Side-chain replacements in a nanobody against a Kytococcus PKD domain-containing protein

The target was a PKD domain-containing protein from Kytococcus.

Target sequence, possibly a single domain: MCTEAEIKCDTAPGDGPWMVIARRELLTEDDSVQSTWEEIGSTCFPEAIPGRSGQVADARIAKAFTVTKFALPVPATDPPRADPLVNKPVYFTTDFAEAGYESGEIRTIPPGQMLGRDLKIVPELKNITYDYGDGTTHGPTTNTGAPYPDGTITHTYETTDPVQPRITATYTGRYSLDGGPWRPLGIDVEVTGNPITLTPTEYTTELVQPPT

Starting nanobody, numbered sequentially rather than by an antibody scheme: QVQLQESGGGLVQPGSSLRLSCAASGFTFSDYSMHWVRQAPGKGPEWVSIISSDNNARNYATSVKGRFSISRDNPSKTLYLQMNSLRPEDSAVYYCARDRYPDGELGYPGDDIDYRGQGTQVTVSS

Predicted complex (target, then binder):
């Protein structure tokens, strides 16, 4: 017996906004006799309806990639102190948190979440952008920085205002469906790591009294 | 009960900017990925953008990438959509929507959104 799913696009009132996905059985080969409609789900993504189109699969693949917990970029500084001197260069490097999917790490999506398809995705780091926390940025770049003396990602703070530098990574990736060839995803995901706090400091020369 | 209330829509000229807001209540906002979805008259809903629950990951529909920016402020339980370089084809009712699955998991097909707001109208006309 054949089954058919149809979206009943109706304006849902109140706080339950969605399209209702309904199913009925087609009881004859020419579809002339049908069962009553049975509600089977809801979505704001009509492209996710089973059996509709290749774009249904593309939308699911895009969501699978977007909700992946990528390794967050983490700024590190040289000197490694929260109180860098004003008017002295700070060398930035990009580390990645140990948790999360790293560039090159394959994620396998359970078939029940992919309409019975076997999806594998692999993130690829595309670029990074340094936000120095004072209104200035550097990037997009592939340069993950280095400490003194070889590093070229440097920033000099000119005031003592606290700043919250952070790094944004852009991930792209590839996917393989049902063990097939790896194909580019064609989408990017921006992943912004947590900031660090720096409080630039001026050296102050003070005359100190000897202990009494 | 879950409530989502959009605001910030209006009538603007092409090339203008608008910022939409969505006030959330009745759930732990910081546990959920959030979406923007739009619907033009006579058309089906169109997904616009997603942001992860922890504000660390974002993605956009190709039709808006580079022009729209999604953000959230978890302490104030507010979702935002900054819309720049607006075009007539961006005219729609814009809804904020909650992903059914906390912590940004993929979930199951046909079950991605469990709540949306009443929407805010954006009209871009020359």
């Amino acid at each position: 017996m054949c089954t058919e799913a149809e979206i009943k696009c109706d304006t849902a009132p109140g706080d339950g906004p969605w399209m209702v996905i309904a199913r009925r059985e087609l009881l004859t080969e020419d579809d002339s006799v049908q069962s009553t409609w049975e509600e089977i789900g809801s979505t704001c993504f009509p492209e996710a309806i089973p059996g509709r189109s290749g774009q249904v699969a593309d939308a699911r693949i895009a969501k699978a990639f977007t909700v992946t917990k990528f390794a967050l970029p983490v700024p590190a500084t040289d000197p490694p102190r929260a109180d860098p001197l004003v008017n002295k260069p700070v060398y930035f490097t990009t580390d990645f948190a140990e948790a999360g999917y790293e560039s090159g790490e394959i994620r396998t999506i359970p078939p029940g979440q992919m309409l019975g398809r076997d999806l594998k995705i692999v993130p690829e780091l595309k670029n990074i952008t340094y936000d120095y926390g004072d209104g200035t940025t550097h990037g997009p770049t592939t340069n993950t920085g280095a400490p003194y003396p070889d590093g070229t990602i440097t920033h000099t703070y000119e005031t003592t205002d606290p700043v919250q530098p952070r790094i944004t990574a852009t991930y792209t990736g590839r996917y393989s469906l049902d063990g097939g060839p790896w194909r580019p995803l064609g989408i990017d995901v921006e992943v912004t790591g947590n900031p660090i706090t720096l409080t630039p400091t001026e050296y102050t020369t003070e005359l100190v009294q000897p202990p009494t | 009960q879950v409530q989502l209330q959009e605001s910030g829509g209006g009538l603007v000229q092409p090339g203008s900017s608008l910022r939409l807001s969505c006030a959330a209540s009745g759930f732990t906002f910081s546990d959920y990925s959030m979406h923007w979805v739009r619907q033009a008259p006579g058309k089906g809903p169109e997904w616009v953008s997603i942001i992860s629950s922890d504000n660390n990951a974002r993605n956009y529909a190709t039709s808006v990438k580079g022009r729209f920016s999604i953000s959230r402020d978890n302490p104030s339980k507010t979702l935002y959509l900054q819309m720049n370089s607006l075009r007539p084809e961006d005219s729609a009712v814009y809804y904020c929507a909650r992903d059914r699955y906390p912590d940004g998991e993929l979930g199951y097909p046909g079950d991605d959104i469990d709540y949306r707001g009443q929407g805010t109208q954006v009209t871009v006309s020359s």

All structures and outcomes below were computed rather than measured, and real binding may differ.

1. Methionine in place of Arg58, in the nanobody's CDR2, ranked about the same as the starting design. The arginine had formed a salt bridge and a backbone-to-backbone hydrogen bond with target Glu190, plus a hydrogen bond to target Thr192. In a shifted pose, methionine only grazed target Asp188, Val189 and Glu190. The contacts did not explain why these losses cost so little, and the starting sequence remained the working design.

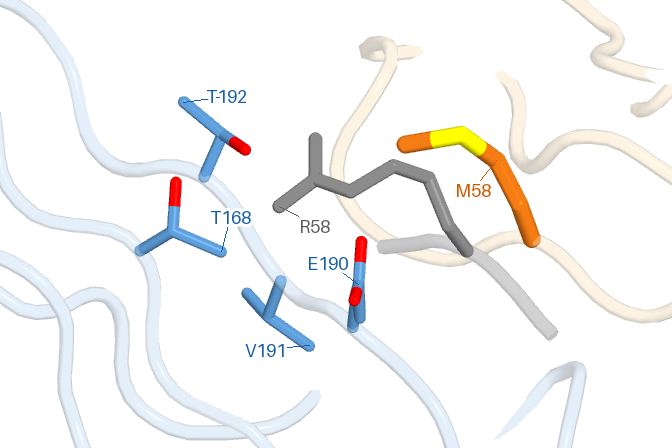
Methionine (orange) in place of Arg58 (gray), with target Thr168, Glu190, Val191 and Thr192 in blue. In every panel, a dashed line is a polar contact in that particular model; only those that persist from model to model count as bonds in the text.

2. Methionine in place of Leu106, in CDR3, was expected to make little difference. Leucine had rested against target Arg60, Lys63, Ala64 and Gln113, with a backbone hydrogen bond to Lys63. The binder moved, and methionine kept all these partners except Lys63, while binder Asp103 gained a salt bridge to target Lys69. Loss and gain may have balanced, and leucine stayed.

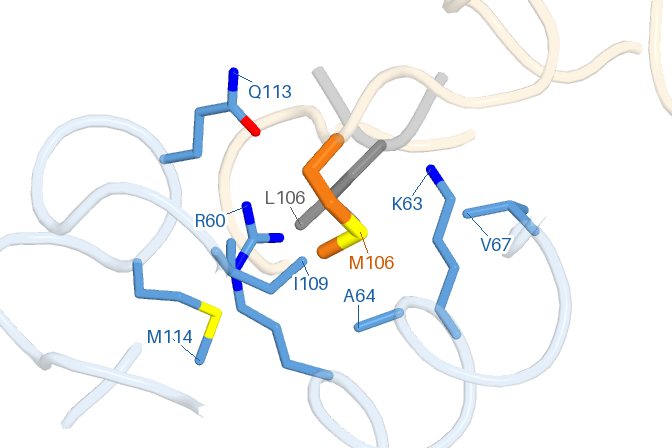
Methionine in place of Leu106, among target residues including Arg60, Lys63, Ala64 and Gln113.

3. With aspartate in place of Pro109, in CDR3, the mutant ranked better. Proline had packed against target Arg60, Gln113 and Leu115, whereas aspartate, in a new pose, only brushed Arg60. Binder Leu106 also lost its backbone hydrogen bond to target Lys63, so the contacts alone did not account for the gain. A negative charge may have suited the surroundings of Arg60, although no salt bridge appeared. This mutant became the working design.

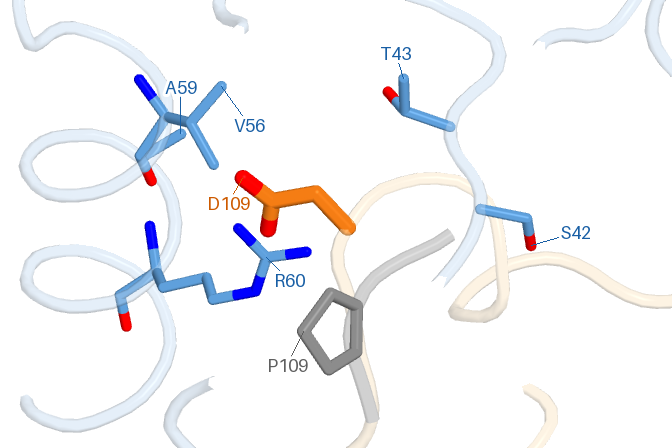
Aspartate in place of Pro109, with the old binder laid onto the new pose beside target Ser42, Thr43, Val56, Ala59 and Arg60.

4. Leucine in place of Arg58 was expected to hurt greatly. In the working design, this CDR2 arginine no longer made its salt bridge, but it still paired backbones with target Glu190 and hydrogen-bonded to target Thr192. The mutant could not be placed reliably on the target. Leucine's lack of a polar group was at most a partial explanation, since methionine had been tolerated in the starting design.

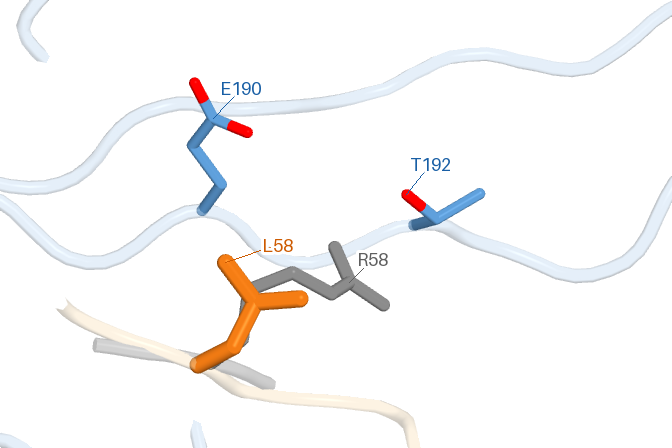
Leucine in place of Arg58, with target Glu190 and Thr192.

5. Glutamate in place of Tyr108, in CDR3, ranked worse than the working design. Tyrosine had made only light contact with target Arg60, Gly112 and Leu115, and glutamate, after a change of pose, lay just as loosely by Arg60, Gly112 and Gln113. Such faint contacts offered no clear cause, but a second acid near target Arg60 did not repeat the benefit of the first.

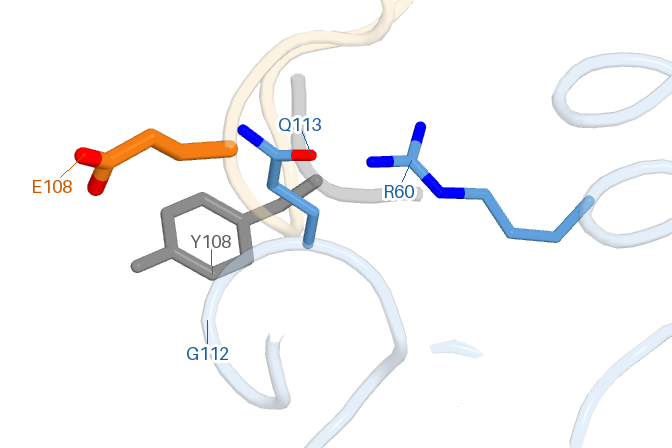
Glutamate in place of Tyr108, with the old binder superposed on the new pose near target Arg60, Gly112 and Gln113.

6. The mutant with tyrosine in place of Arg58 ranked far worse. Arginine's hydrogen bonds to target Glu190 and Thr192 gave way to a complex too uncertain for contacts to be assigned. Tyrosine can form hydrogen bonds, but its rigid ring may have been a poor substitute for a long, flexible chain.

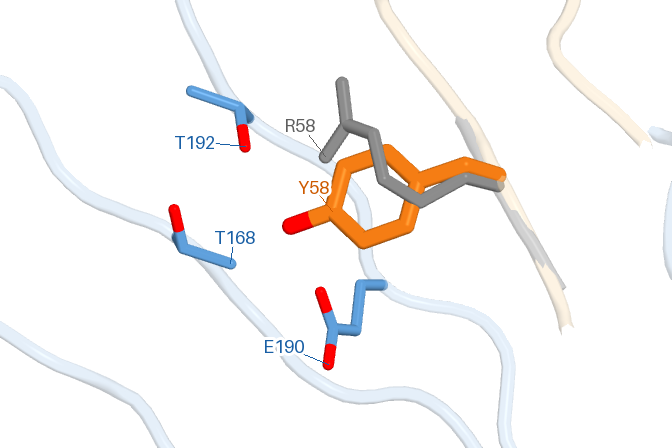
Tyrosine in place of Arg58, with the mutant laid onto the earlier pose beside target Thr168, Glu190 and Thr192.

7. Glutamate in place of Gly110, in CDR3, left the ranking essentially unchanged. Glycine had scarcely reached target Thr43, and in the altered pose glutamate found no lasting partner. The position seemed to have room for a side chain without rewarding this one, and glycine was retained.

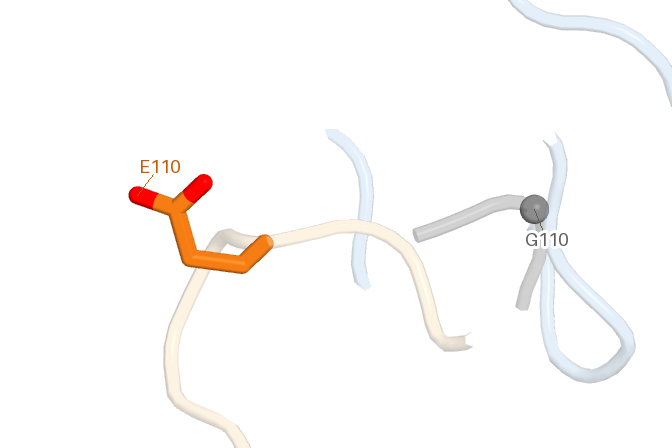
Glutamate in place of Gly110, with the old binder laid onto the new pose and no target residue close enough to draw.

8. Tyrosine in place of Asn59, in CDR2, was expected to hurt. Asparagine had hydrogen-bonded to target Thr66 and packed against both Thr66 and Val189. As the binder shifted, the ring kept that packing and extended it to target Ala62 and Ile187, but the hydrogen bond disappeared. The wider nonpolar contact apparently did not make up for the lost bond or the changed pose.

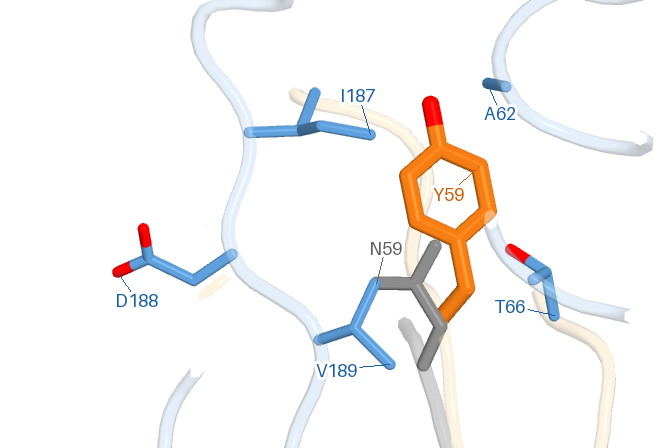
Tyrosine in place of Asn59, with target Ala62, Thr66, Ile187, Asp188 and Val189.

9. A far worse ranking followed from leucine in place of Asn56, also in CDR2. Asparagine had leaned on target Leu72 and shared a main-chain hydrogen bond with target Thr192. No dependable pose emerged for the mutant, leaving the cause uncertain. Asparagine adopts turn conformations that leucine disfavors, so it may have supported the shape of the loop.

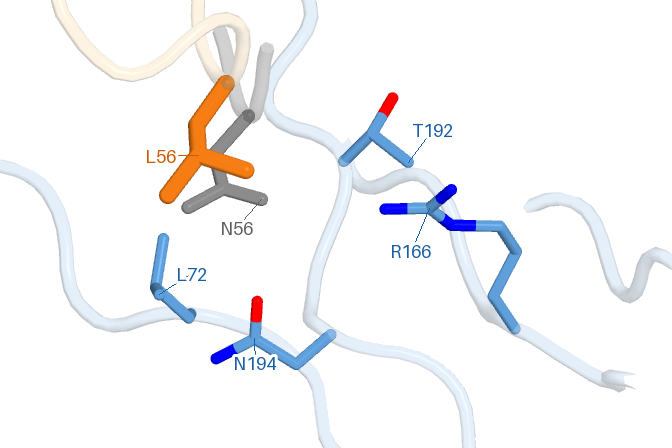
Leucine in place of Asn56, with target Leu72, Arg166, Thr192 and Asn194.

10. Lysine in place of Arg58 ranked worse. The hydrogen bonds to target Glu190 and Thr192 were lost as the pose moved, and lysine merely skimmed target Thr66, Asp188, Val189 and Glu190. Neighboring binder Asn59 also lost its packing against target Val189. Positive charge alone thus seemed insufficient, although this flexible chain cost less than leucine or tyrosine had.

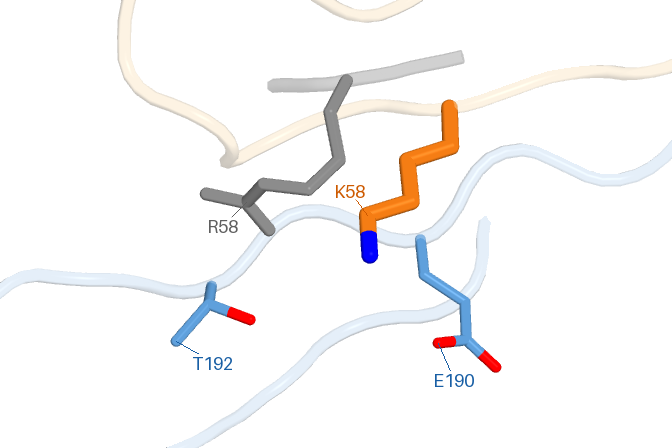
Lysine in place of Arg58, with target Glu190 and Thr192.

11. Glutamine in place of Ser53, in CDR2, was expected to hurt considerably. Both side chains made only glancing contact with target Lys69, so the local contacts did not explain the penalty. The binder did settle differently, bringing its framework Val37 against target Trp18. Perhaps the longer side chain disturbed a loop better suited to a small one.

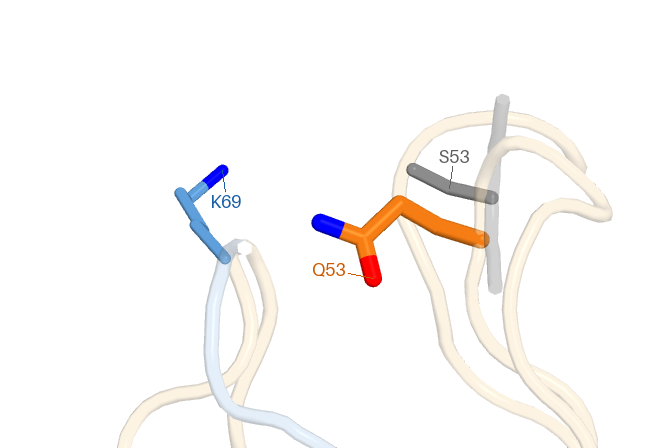
Glutamine in place of Ser53, with target Lys69.

12. With phenylalanine in place of Arg58, the design ranked far worse. The ring made marginal contact with target Thr66 and Asp188 in a displaced pose, and the bonds to target Glu190 and Thr192 were gone. The Glu190 bond had joined two backbones, which illustrated how even a main-chain contact can depend on the side chain.

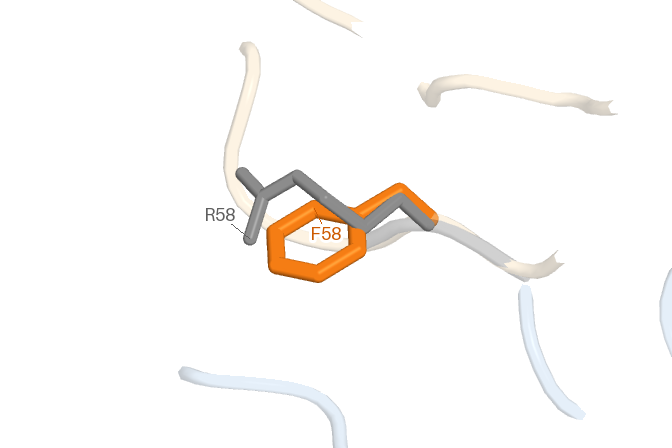
Phenylalanine in place of Arg58, with the old binder superposed on the new pose and no target residue near enough to show.

13. Glutamine in place of Asp99, in CDR3, ranked far worse than the working design. Aspartate had formed a salt bridge with target Lys63, which the neutral amide reduced to a hydrogen bond. The pose changed, and a new backbone bond between binder Asp112 and target Ser42 did not compensate. The negative charge probably mattered more than hydrogen bonding alone.

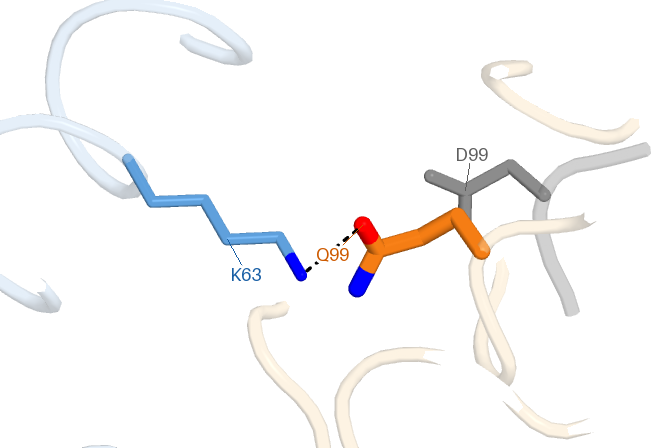
Glutamine in place of Asp99, with target Lys63.

14. Histidine in place of Ser33, in CDR1, was expected to help greatly. Serine had made no persistent contact, whereas the larger ring packed against target Val67. The binder repositioned, and its framework Trp47 gained contact with target Ala12 and Pro13. Meanwhile, binder Asn59 lost its hydrogen bond to target Thr66, and binder Leu106 its packing against target Lys63. The new packing plausibly outweighed these losses, and histidine joined Asp109 in the working design.

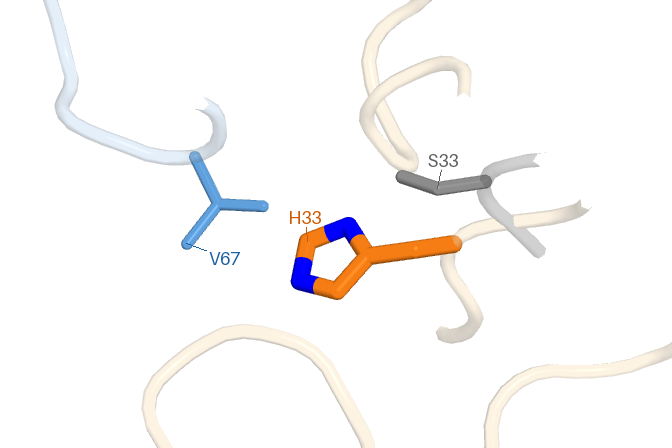
Histidine in place of Ser33, with target Val67.

15. Tyrosine in place of Ala57, in CDR2, ranked far worse than the updated working design. Alanine had packed against target Phe70 alone, while tyrosine spread over Lys69, Phe70, Leu72 and Val191 and hydrogen-bonded to the Phe70 backbone. Binder Asn56 and Asn59 gained hydrogen bonds to the backbone of target Thr192 and to target Thr66, respectively. However, the shifted pose cost binder Trp47 its packing against target Ala12 and Pro13, and binder Arg58 its packing against target Glu190. The bulky ring may have gained local contacts at the expense of the overall fit.

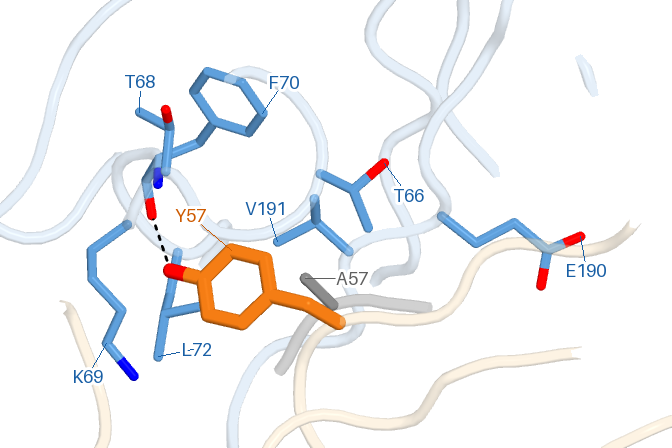
Tyrosine in place of Ala57, among target residues including Lys69, Phe70, Leu72 and Val191.

The best design overall carried histidine in place of Ser33 and aspartate in place of Pro109. It ranked far better than the start, and its interface was predicted with confidence.

Final sequence: QVQLQESGGGLVQPGSSLRLSCAASGFTFSDYHMHWVRQAPGKGPEWVSIISSDNNARNYATSVKGRFSISRDNPSKTLYLQMNSLRPEDSAVYYCARDRYPDGELGYDGDDIDYRGQGTQVTVSS

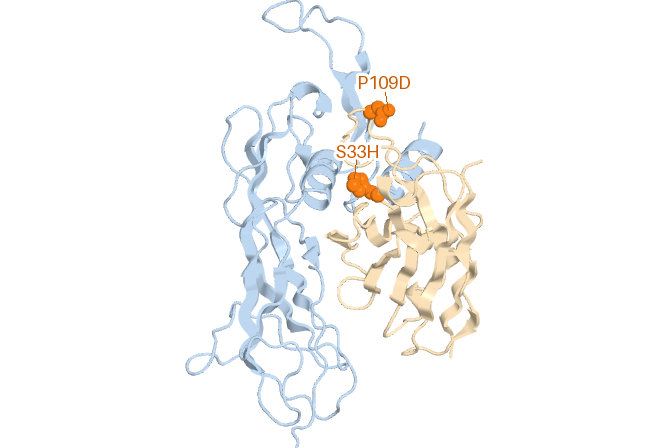
The whole final complex, with the target in pale blue, the binder in pale orange and the side chains of binder His33 and Asp109 as orange spheres.

The predictions favored acidic side chains facing the target's lysines: binder Asp99 and Asp112 at Lys63, and binder Asp54 and Asp103 at Lys69. Of these, only Asp99 was tested, and a neutral amide served far less well. Packing came from binder His33 against target Val67, binder Leu106 against target Ala64 and Gln113, and binder Tyr108 against target Leu115, while framework Pro45 and Trp47 covered target Ile7 and Asp10 to Pro13. Histidine was strongly preferred to serine at binder position 33, and aspartate ranked above proline at 109. Either leucine or methionine served at 106 in the starting design.

In CDR2, the predictions favored Asn56 and Arg58 pairing backbones with target Thr192 and Glu190, with a small Ala57 between them against target Phe70. Nothing tried at position 58 improved on arginine: methionine matched it in the starting design, but once Asp109 was present, lysine ranked worse and branched or aromatic side chains far worse. The other replacements to avoid were added bulk at binder positions 53, 57 and 59, leucine at 56 and glutamate at 108, even where a larger side chain touched more of the target.